Interviewer: The target is a cytidyltransferase-like domain-containing protein: MSANMFIGRFQPPHKGHQAIFNTYLDKGEPILIAIRNVPTDEKNPLTALQVYYLWKEIYRDNALVQIMVIPDIKSVNYGRDVGYAVNEIEAPKEIQRISATFIRDEIKSGKTNWKNYVDSSVWDAIQQILLK

The starting design is an 83-residue minibinder: EKLRVFFFDPESNTITYIEVSGDDEPVLDIEELIKEHDADLVIPISADGENFYLAFLKDGTMRILDSSGKVLVTFEADSAVVS

Here is the predicted structure of the unmutated complex.
Amino acid sequence: MSANMFIGRFQPPHKGHQAIFNTYLDKGEPILIAIRNVPTDEKNPLTALQVYYLWKEIYRDNALVQIMVIPDIKSVNYGRDVGYAVNEIEAPKEIQRISATFIRDEIKSGKTNWKNYVDSSVWDAIQQILLK
Amino acid sequence: EKLRVFFFDPESNTITYIEVSGDDEPVLDIEELIKEHDADLVIPISADGENFYLAFLKDGTMRILDSSGKVLVTFEADSAVVS
Repeated sequence: MSANMFIGRFQPPHKGHQAIFNTYLDKGEPILIAIRNVPTDEKNPLTALQVYYLWKEIYRDNALVQIMVIPDIKSVNYGRDVGYAVNEIEAPKEIQRISATFIRDEIKSGKTNWKNYVDSSVWDAIQQILLK
Repeated sequence: EKLRVFFFDPESNTITYIEVSGDDEPVLDIEELIKEHDADLVIPISADGENFYLAFLKDGTMRILDSSGKVLVTFEADSAVVS
């Protein structure tokens, strides 16, 4: 059985991320969501701890999902020192169409189309964080 | 029987992932791994009866080790936070 680790900022969590997670969850494979502990700024308005609790709420009933905050990682080392392969894949069309920037901008503008791309369990929390 | 590590690049629409394989090995001494890698923390993870280790180094990099302690992959730290 394979294990799958997903490293990212998730600003905010959205259905594009979930589409990839669900590829493996639907096979019964465990996942680890590894949240980069980045400083807050205009592109990262949520703290890593806030992102952690958003993912916990989204997946609260799924025992296959583990979530942790990790030190910030800016890139993957494509080292050639070990016997492994590095692959680059095109993101699924769902994640390609879903922009975290679009979601944040829509929320700040009082629009509602972002709700189509975010799990309903966290709509209120995300709005409260971003509309401060 | 594989560990997959996906990295979501915030600047592009691409996803980089690495597939790593481990062999069955004895459980390693976490304190020795911490010293060897100059780490703040080493966390064991298991996939299908095989052990891997996440090492969080003091310089902010992360390494994935196989069950024998061999470095499979290194993730560079964000320079704004660590370097």

Where do they meet?

Designer: Binder strands 1, 2 and 6 pair with target strands around Met5, Asn87 and Ser75 respectively, while the binder's Phe6 and Phe8 reach the target helix bearing Ile20 and Tyr24. All structures and outcomes here are computed, not measured.

Interviewer: Trial 1 makes L3K, R4Q and F7L. On the target, the leucine touches Ala3, the arginine Asn4, Tyr24 and Glu29, and the phenylalanine Ile7 and Val76. Would the binder hold more firmly?

Designer: No, less firmly in the prediction. No reliable pose emerges. Losing hydrophobic packing and the salt bridge to target Glu29 may both contribute.

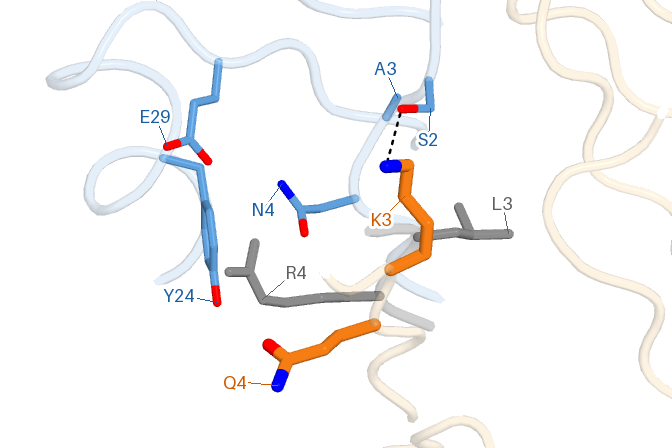
R4Q and L3K near target Ala3, Tyr24 and Glu29, with old side chains gray, new ones orange and target residues blue. Throughout, dashed lines are the polar contacts of just the one model drawn; a bond that most other predictions lack is treated as absent in the text.

Interviewer: Trial 2 is D48T, in a loop where the aspartate hydrogen-bonds to the backbone of target Met1. Would you expect it to help?

Designer: Yes, it is predicted to help greatly, giving the best design so far. The threonine has no lasting target contact, but binder Leu72 gains a backbone bond to target Gly79 and packing against Val82. The benefit may therefore be indirect.

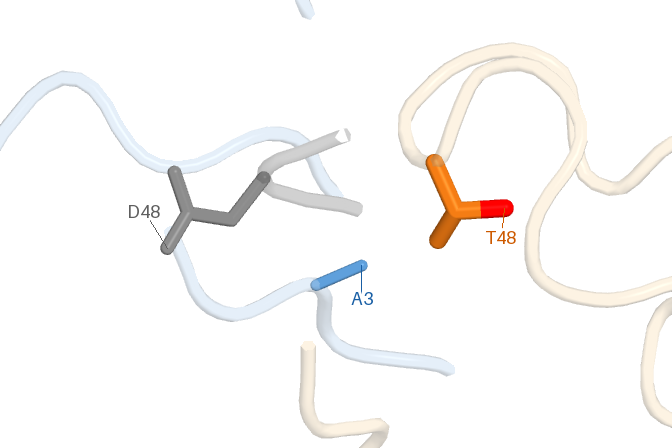
D48T near target Ala3, with the old binder overlaid on the new pose.

Interviewer: Keeping D48T, trial 3 adds E19D, S46Y and F75S. The glutamate pairs with target Ala85, the serine grazes Gln66, and the phenylalanine rests against Ile7, Ile73 and Val76. True or false: binding stays about equal?

Designer: False; predicted binding is far worse. The binder shifts, positions 19 and 46 have no stable contacts, and its Ser75 only skims the target. Losing the ring is one plausible cause.

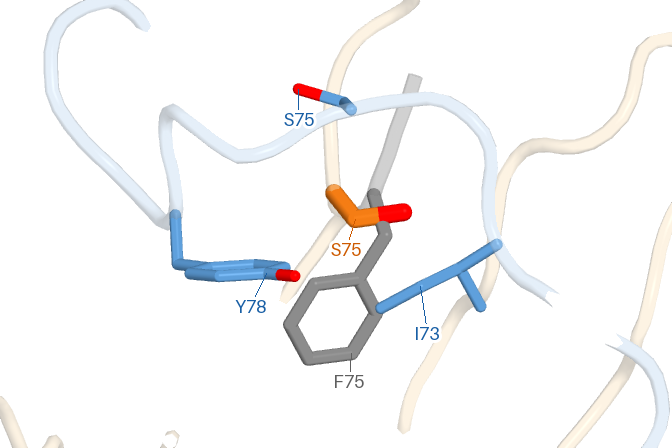
F75S near target Ile73, Ser75 and Tyr78, with the old binder overlaid.

Interviewer: Trial 4 replaces that ring through F75T, alongside I45Y and L54I, whose original residues touch target Leu32 and Met68 respectively. A firmer hold?

Designer: No, a far weaker one is predicted. In a shifted pose, binder Tyr45 reaches target Ala3 and Leu32, and binder Ile54 meets target Met5. The threonine loses the ring's contacts, which may outweigh those gains.

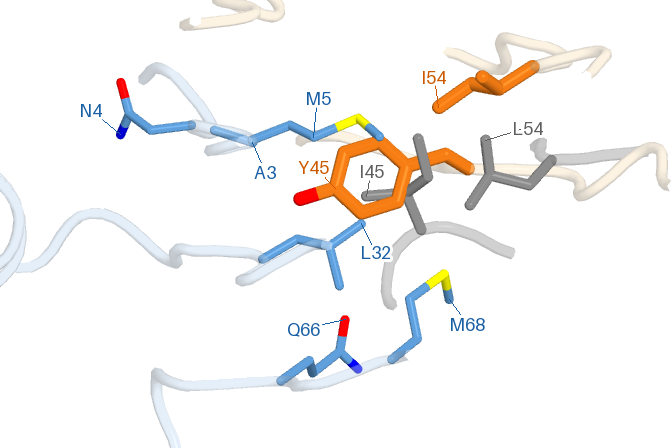
I45Y and L54I near target Met5, Leu32 and Met68.

Interviewer: Trial 5 combines K70E, V71A and F75Y. The lysine and valine brush the target loop around Val82, and position 75 stays aromatic. Should this help?

Designer: No, it is expected to hinder binding severely. The pose moves, those loop contacts fade, and the tyrosine keeps only target Val76. Its hydroxyl may suit the nonpolar patch poorly, though its effect isn't isolated.

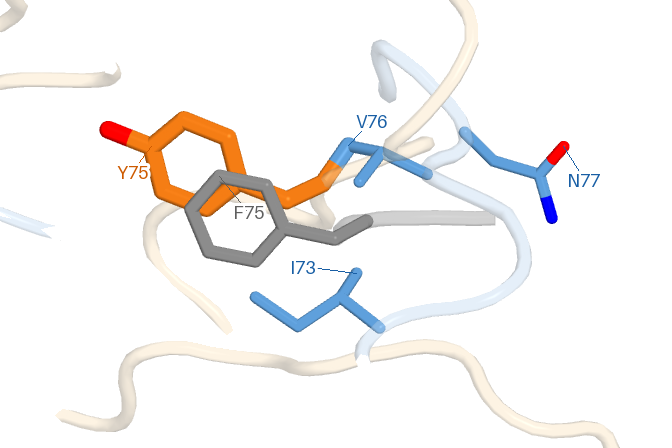
F75Y near target Ile73 and Val76, with the old binder overlaid.

Interviewer: Trial 6 is F6Y alone. The original ring lies against target Asn4, Phe6 and Tyr24. True or false: binding is about equal?

Designer: False; computed binding is worse. The tyrosine adds a hydrogen bond to target Tyr24, but binder Arg4 stops packing there. The bond may not repay that loss and the cost of taking a hydroxyl out of water.

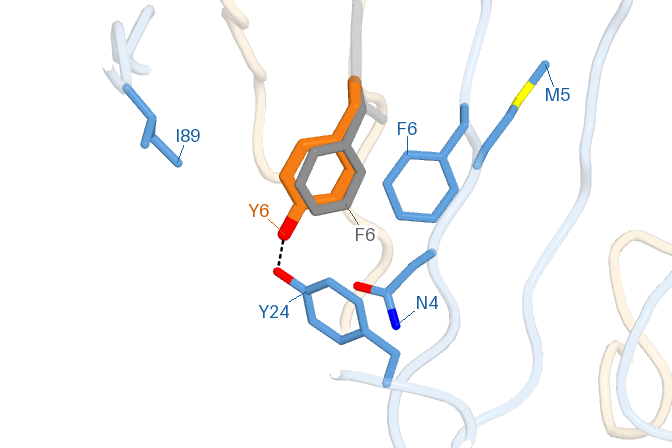
F6Y near target Asn4, Phe6 and Tyr24.

Interviewer: Trial 7 is D78K, replacing a loop aspartate that grazes target Asp72 and Lys74. Would it hold more firmly?

Designer: No, far less firmly, by prediction. The lysine contacts target Lys74 and Ser75, while binder Leu72 leaves target Val82. These contacts don't readily explain so large a drop.

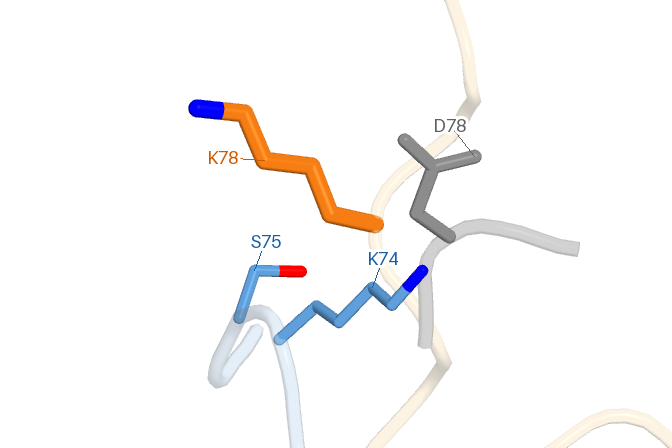
D78K near target Lys74 and Ser75, with the old binder overlaid.

Interviewer: Trial 8 makes R4V, F6I and I18S. The arginine and phenylalanine share target Tyr24; the isoleucine touches Tyr78 and Val86. Would that help?

Designer: No, predicted binding suffers greatly. With no dependable pose, I can only suspect the combined loss of a salt bridge and nonpolar surface.

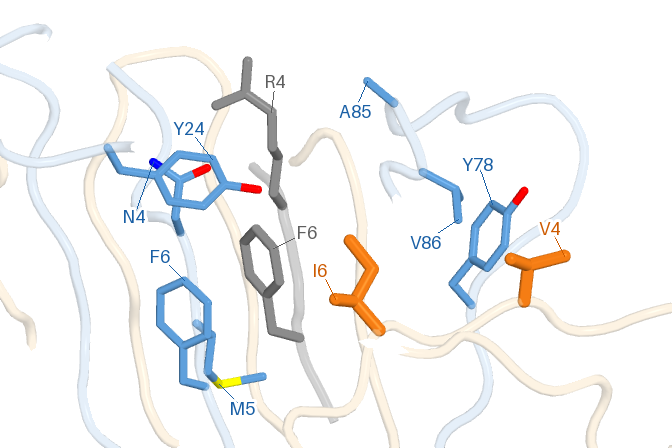
F6I and R4V near target Asn4, Phe6 and Tyr24.

Interviewer: Trial 9, F6L, changes only the ring beside target Phe6 and Tyr24. About equal, true or false?

Designer: False; it is modelled to bind worse. Leucine keeps the packing partners but loses the backbone bond to target Ile7. A flat ring may seat this strand better.

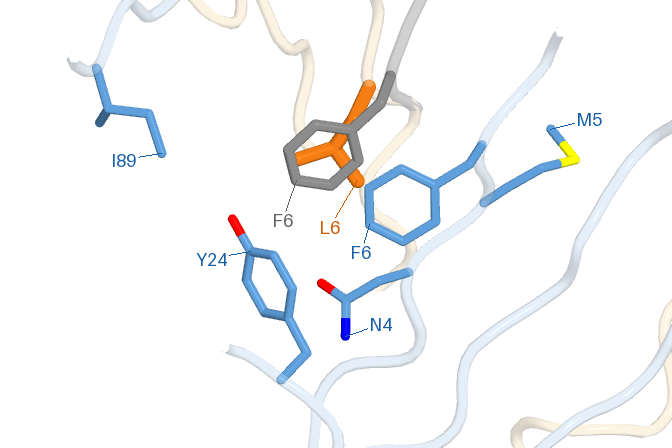
F6L near target Asn4, Phe6 and Tyr24.

Interviewer: Trial 10 combines E1S, V73I and D78K. The glutamate grazes target Met1, the valine packs against Tyr78, and the aspartate skims Asp72 and Lys74. A firmer hold?

Designer: Yes, firmer in the prediction, and this becomes the best design so far. The serine and isoleucine touch lightly, while the lysine packs against target Asp72 and Lys74 and forms a backbone bond with Asp72. Binder Lys2 also pairs with target Met1. Longer strand pairing may help, but D78K alone was unfavorable, so credit belongs to the combination.

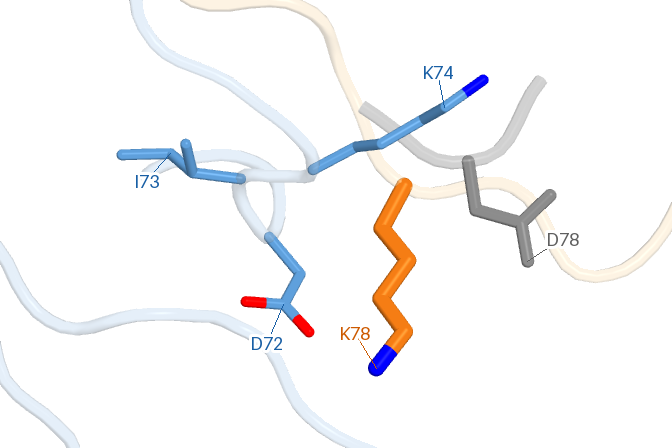
D78K near target Asp72, Ile73 and Lys74.

Interviewer: On that background, trial 11 makes F6Y, F75L and A77S. The rings occupy the patches around target Tyr24 and Val76; the alanine grazes Asp72 and Lys74. Should it help?

Designer: No, predicted engagement seems unaffected. The tyrosine bonds to target Tyr24, the leucine retains Ile73 and Val76, and the serine stays peripheral. Leucine may be an adequate hydrophobic replacement. Why F6Y's earlier penalty doesn't show is unclear.

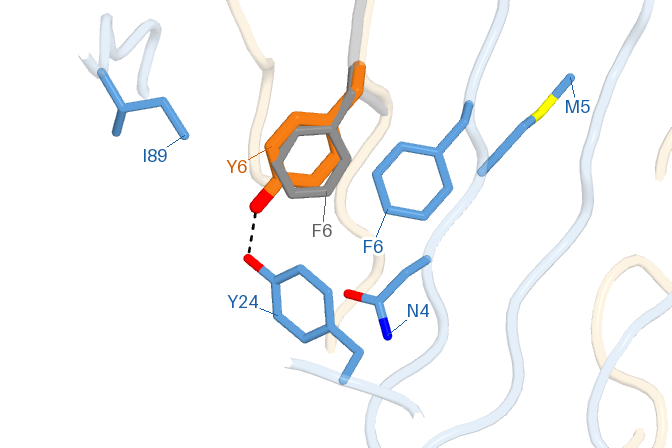
F6Y beside target Phe6 and Tyr24.

Interviewer: Trial 12 is K2E, where the backbone pairs with target Met1 and Ala3. True or false: about equal?

Designer: True, as computed. Only the bond to target Ala3 persists. Charge probably matters little at a position that binds through its backbone.

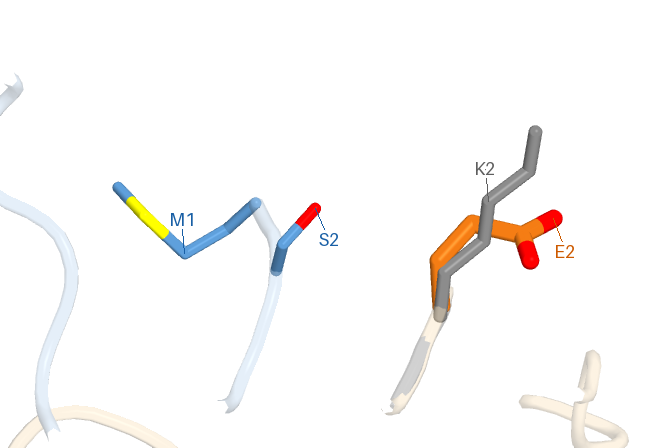
K2E near target Met1 and Ser2.

Interviewer: Trial 13 makes R4L, F6M and F8A. The first two positions touch target Tyr24; the third nestles among Phe6, Phe10, His17, Ile20 and Phe21. Would it hold more firmly?

Designer: No, the predicted hold is far weaker. Their backbone bonds survive, but the salt bridge and all packing at position 8 vanish, suggesting that strand pairing needs side-chain support.

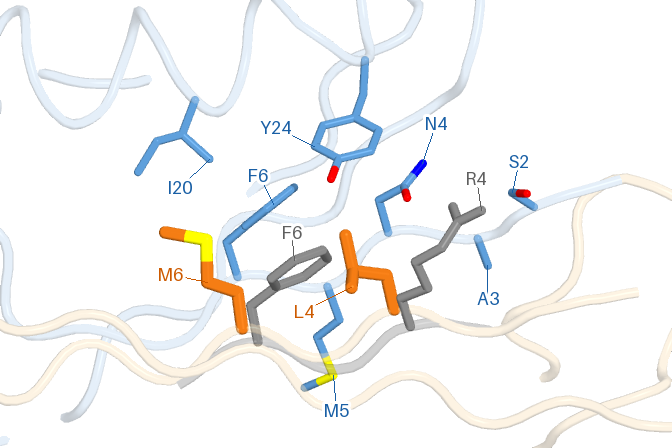
R4L and F6M near target Phe6, Ile20 and Tyr24.

Interviewer: Trial 14, A77L, enlarges the alanine skimming target Asp72 and Lys74. Would you expect a benefit?

Designer: No, modelled binding is much the same. Leucine reaches target Pro71 and Ile73, but binder Met62 loses both, so contacts may simply be traded.

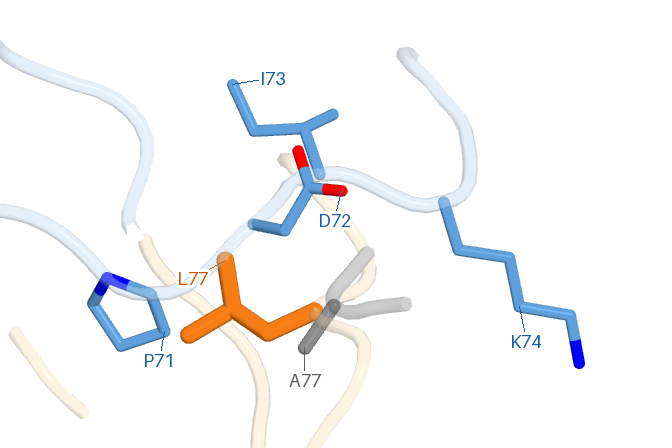
A77L near target Pro71 and Ile73.

Interviewer: Trial 15 is A47P, at a loop alanine lightly touching target Pro30, Ala63 and Gln66. About equal, true or false?

Designer: True, in the prediction. Proline settles against target Pro30 and Gln66; the loop apparently tolerates its rigidity without benefiting.

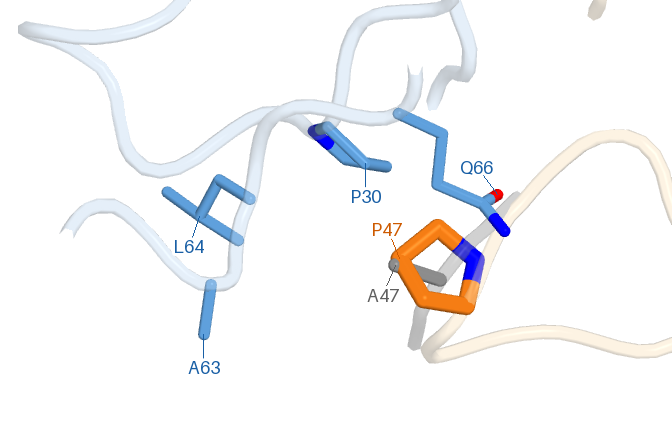
A47P near target Pro30 and Gln66.

Interviewer: Trial 16, F56L, replaces a ring resting on target Ile70 and Pro71. A firmer hold?

Designer: No, about the same is predicted. Leucine keeps target Pro71, and binder Leu54 gains target Met5 and Met68, perhaps compensating.

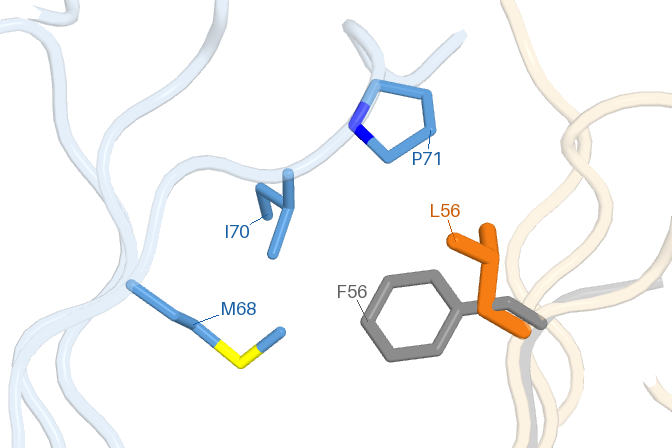
F56L near target Met68, Ile70 and Pro71.

Interviewer: Trial 17 is F75A alone, at the ring against target Ile7, Ile73 and Val76. Should it help?

Designer: No, predicted binding falls sharply. Alanine merely brushes target Ser75 and Asn77, and binder Met62 loses contacts too. This single substitution suggests the patch needs hydrophobic bulk.

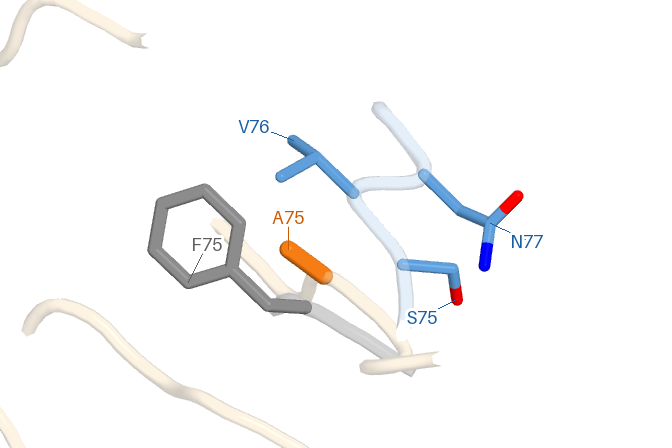
F75A near target Ser75, Val76 and Asn77, with the old binder overlaid.

Interviewer: Trial 18 makes T14Y, K70V and K78L. The old residues hydrogen-bond to target Glu88, Asp81 and Asp72 respectively. True or false: about equal?

Designer: True, as modelled. The tyrosine meets target Glu90, the valine disengages, and the leucine preserves position 78's contacts. Positive charge there seems dispensable.

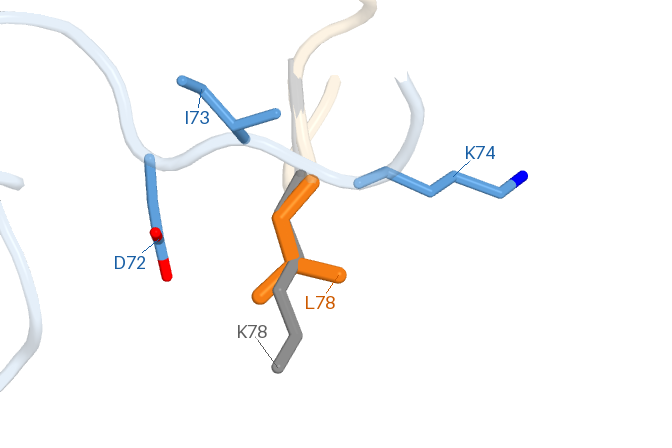
K78L near target Asp72 and Lys74.

Interviewer: Trial 19 combines S46A, K70L and L72V. The serine grazes target Gln66, the lysine bonds to Asp81, and the leucine pairs with Gly79 and touches Val82. Would it hold more firmly?

Designer: No, less firmly by prediction. The alanine's backbone bonds to target Gln66, but the Asp81 bond disappears, and the valine keeps only Gly79. Its shorter reach may contribute, though no substitution is isolated.

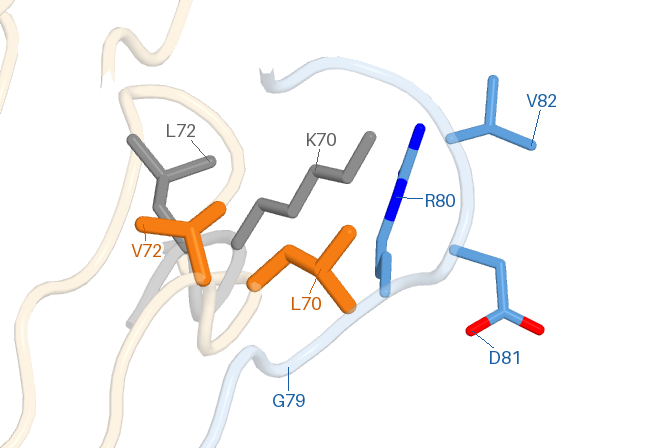
L72V and K70L near target Gly79, Asp81 and Val82.

Interviewer: Which design is best overall?

Designer: Trial 10's, carrying E1S, D48T, V73I and D78K. It has a confidently modelled interface and far better predicted binding than the start: SKLRVFFFDPESNTITYIEVSGDDEPVLDIEELIKEHDADLVIPISATGENFYLAFLKDGTMRILDSSGKVLITFEAKSAVVS

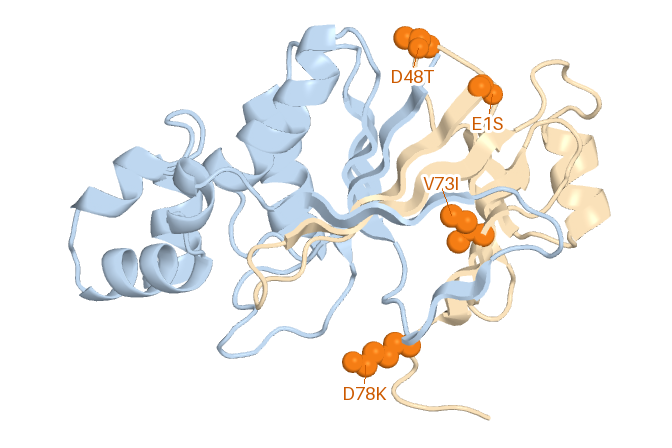
The final complex, with the target pale blue, the binder pale orange and substituted side chains as orange spheres.

Interviewer: What does this target want from a binder?

Designer: The predictions favor backbone pairing along binder strands 1, 2 and 6, supported by hydrophobic side chains. The clearest preferences are phenylalanine at binder position 6 and a large nonpolar residue at 75, either phenylalanine or possibly leucine. Grouped substitutions suggest also keeping the binder's Arg4 for its salt bridge, and Phe7, Phe8 and Leu72 for packing. Threonine is favored over aspartate at 48, while positions 2, 47, 56 and 77 tolerate the changes tried.

They disfavor small or polar residues at 75, stripping the large side chains in and just after strand 1, and introducing D78K without its accompanying substitutions.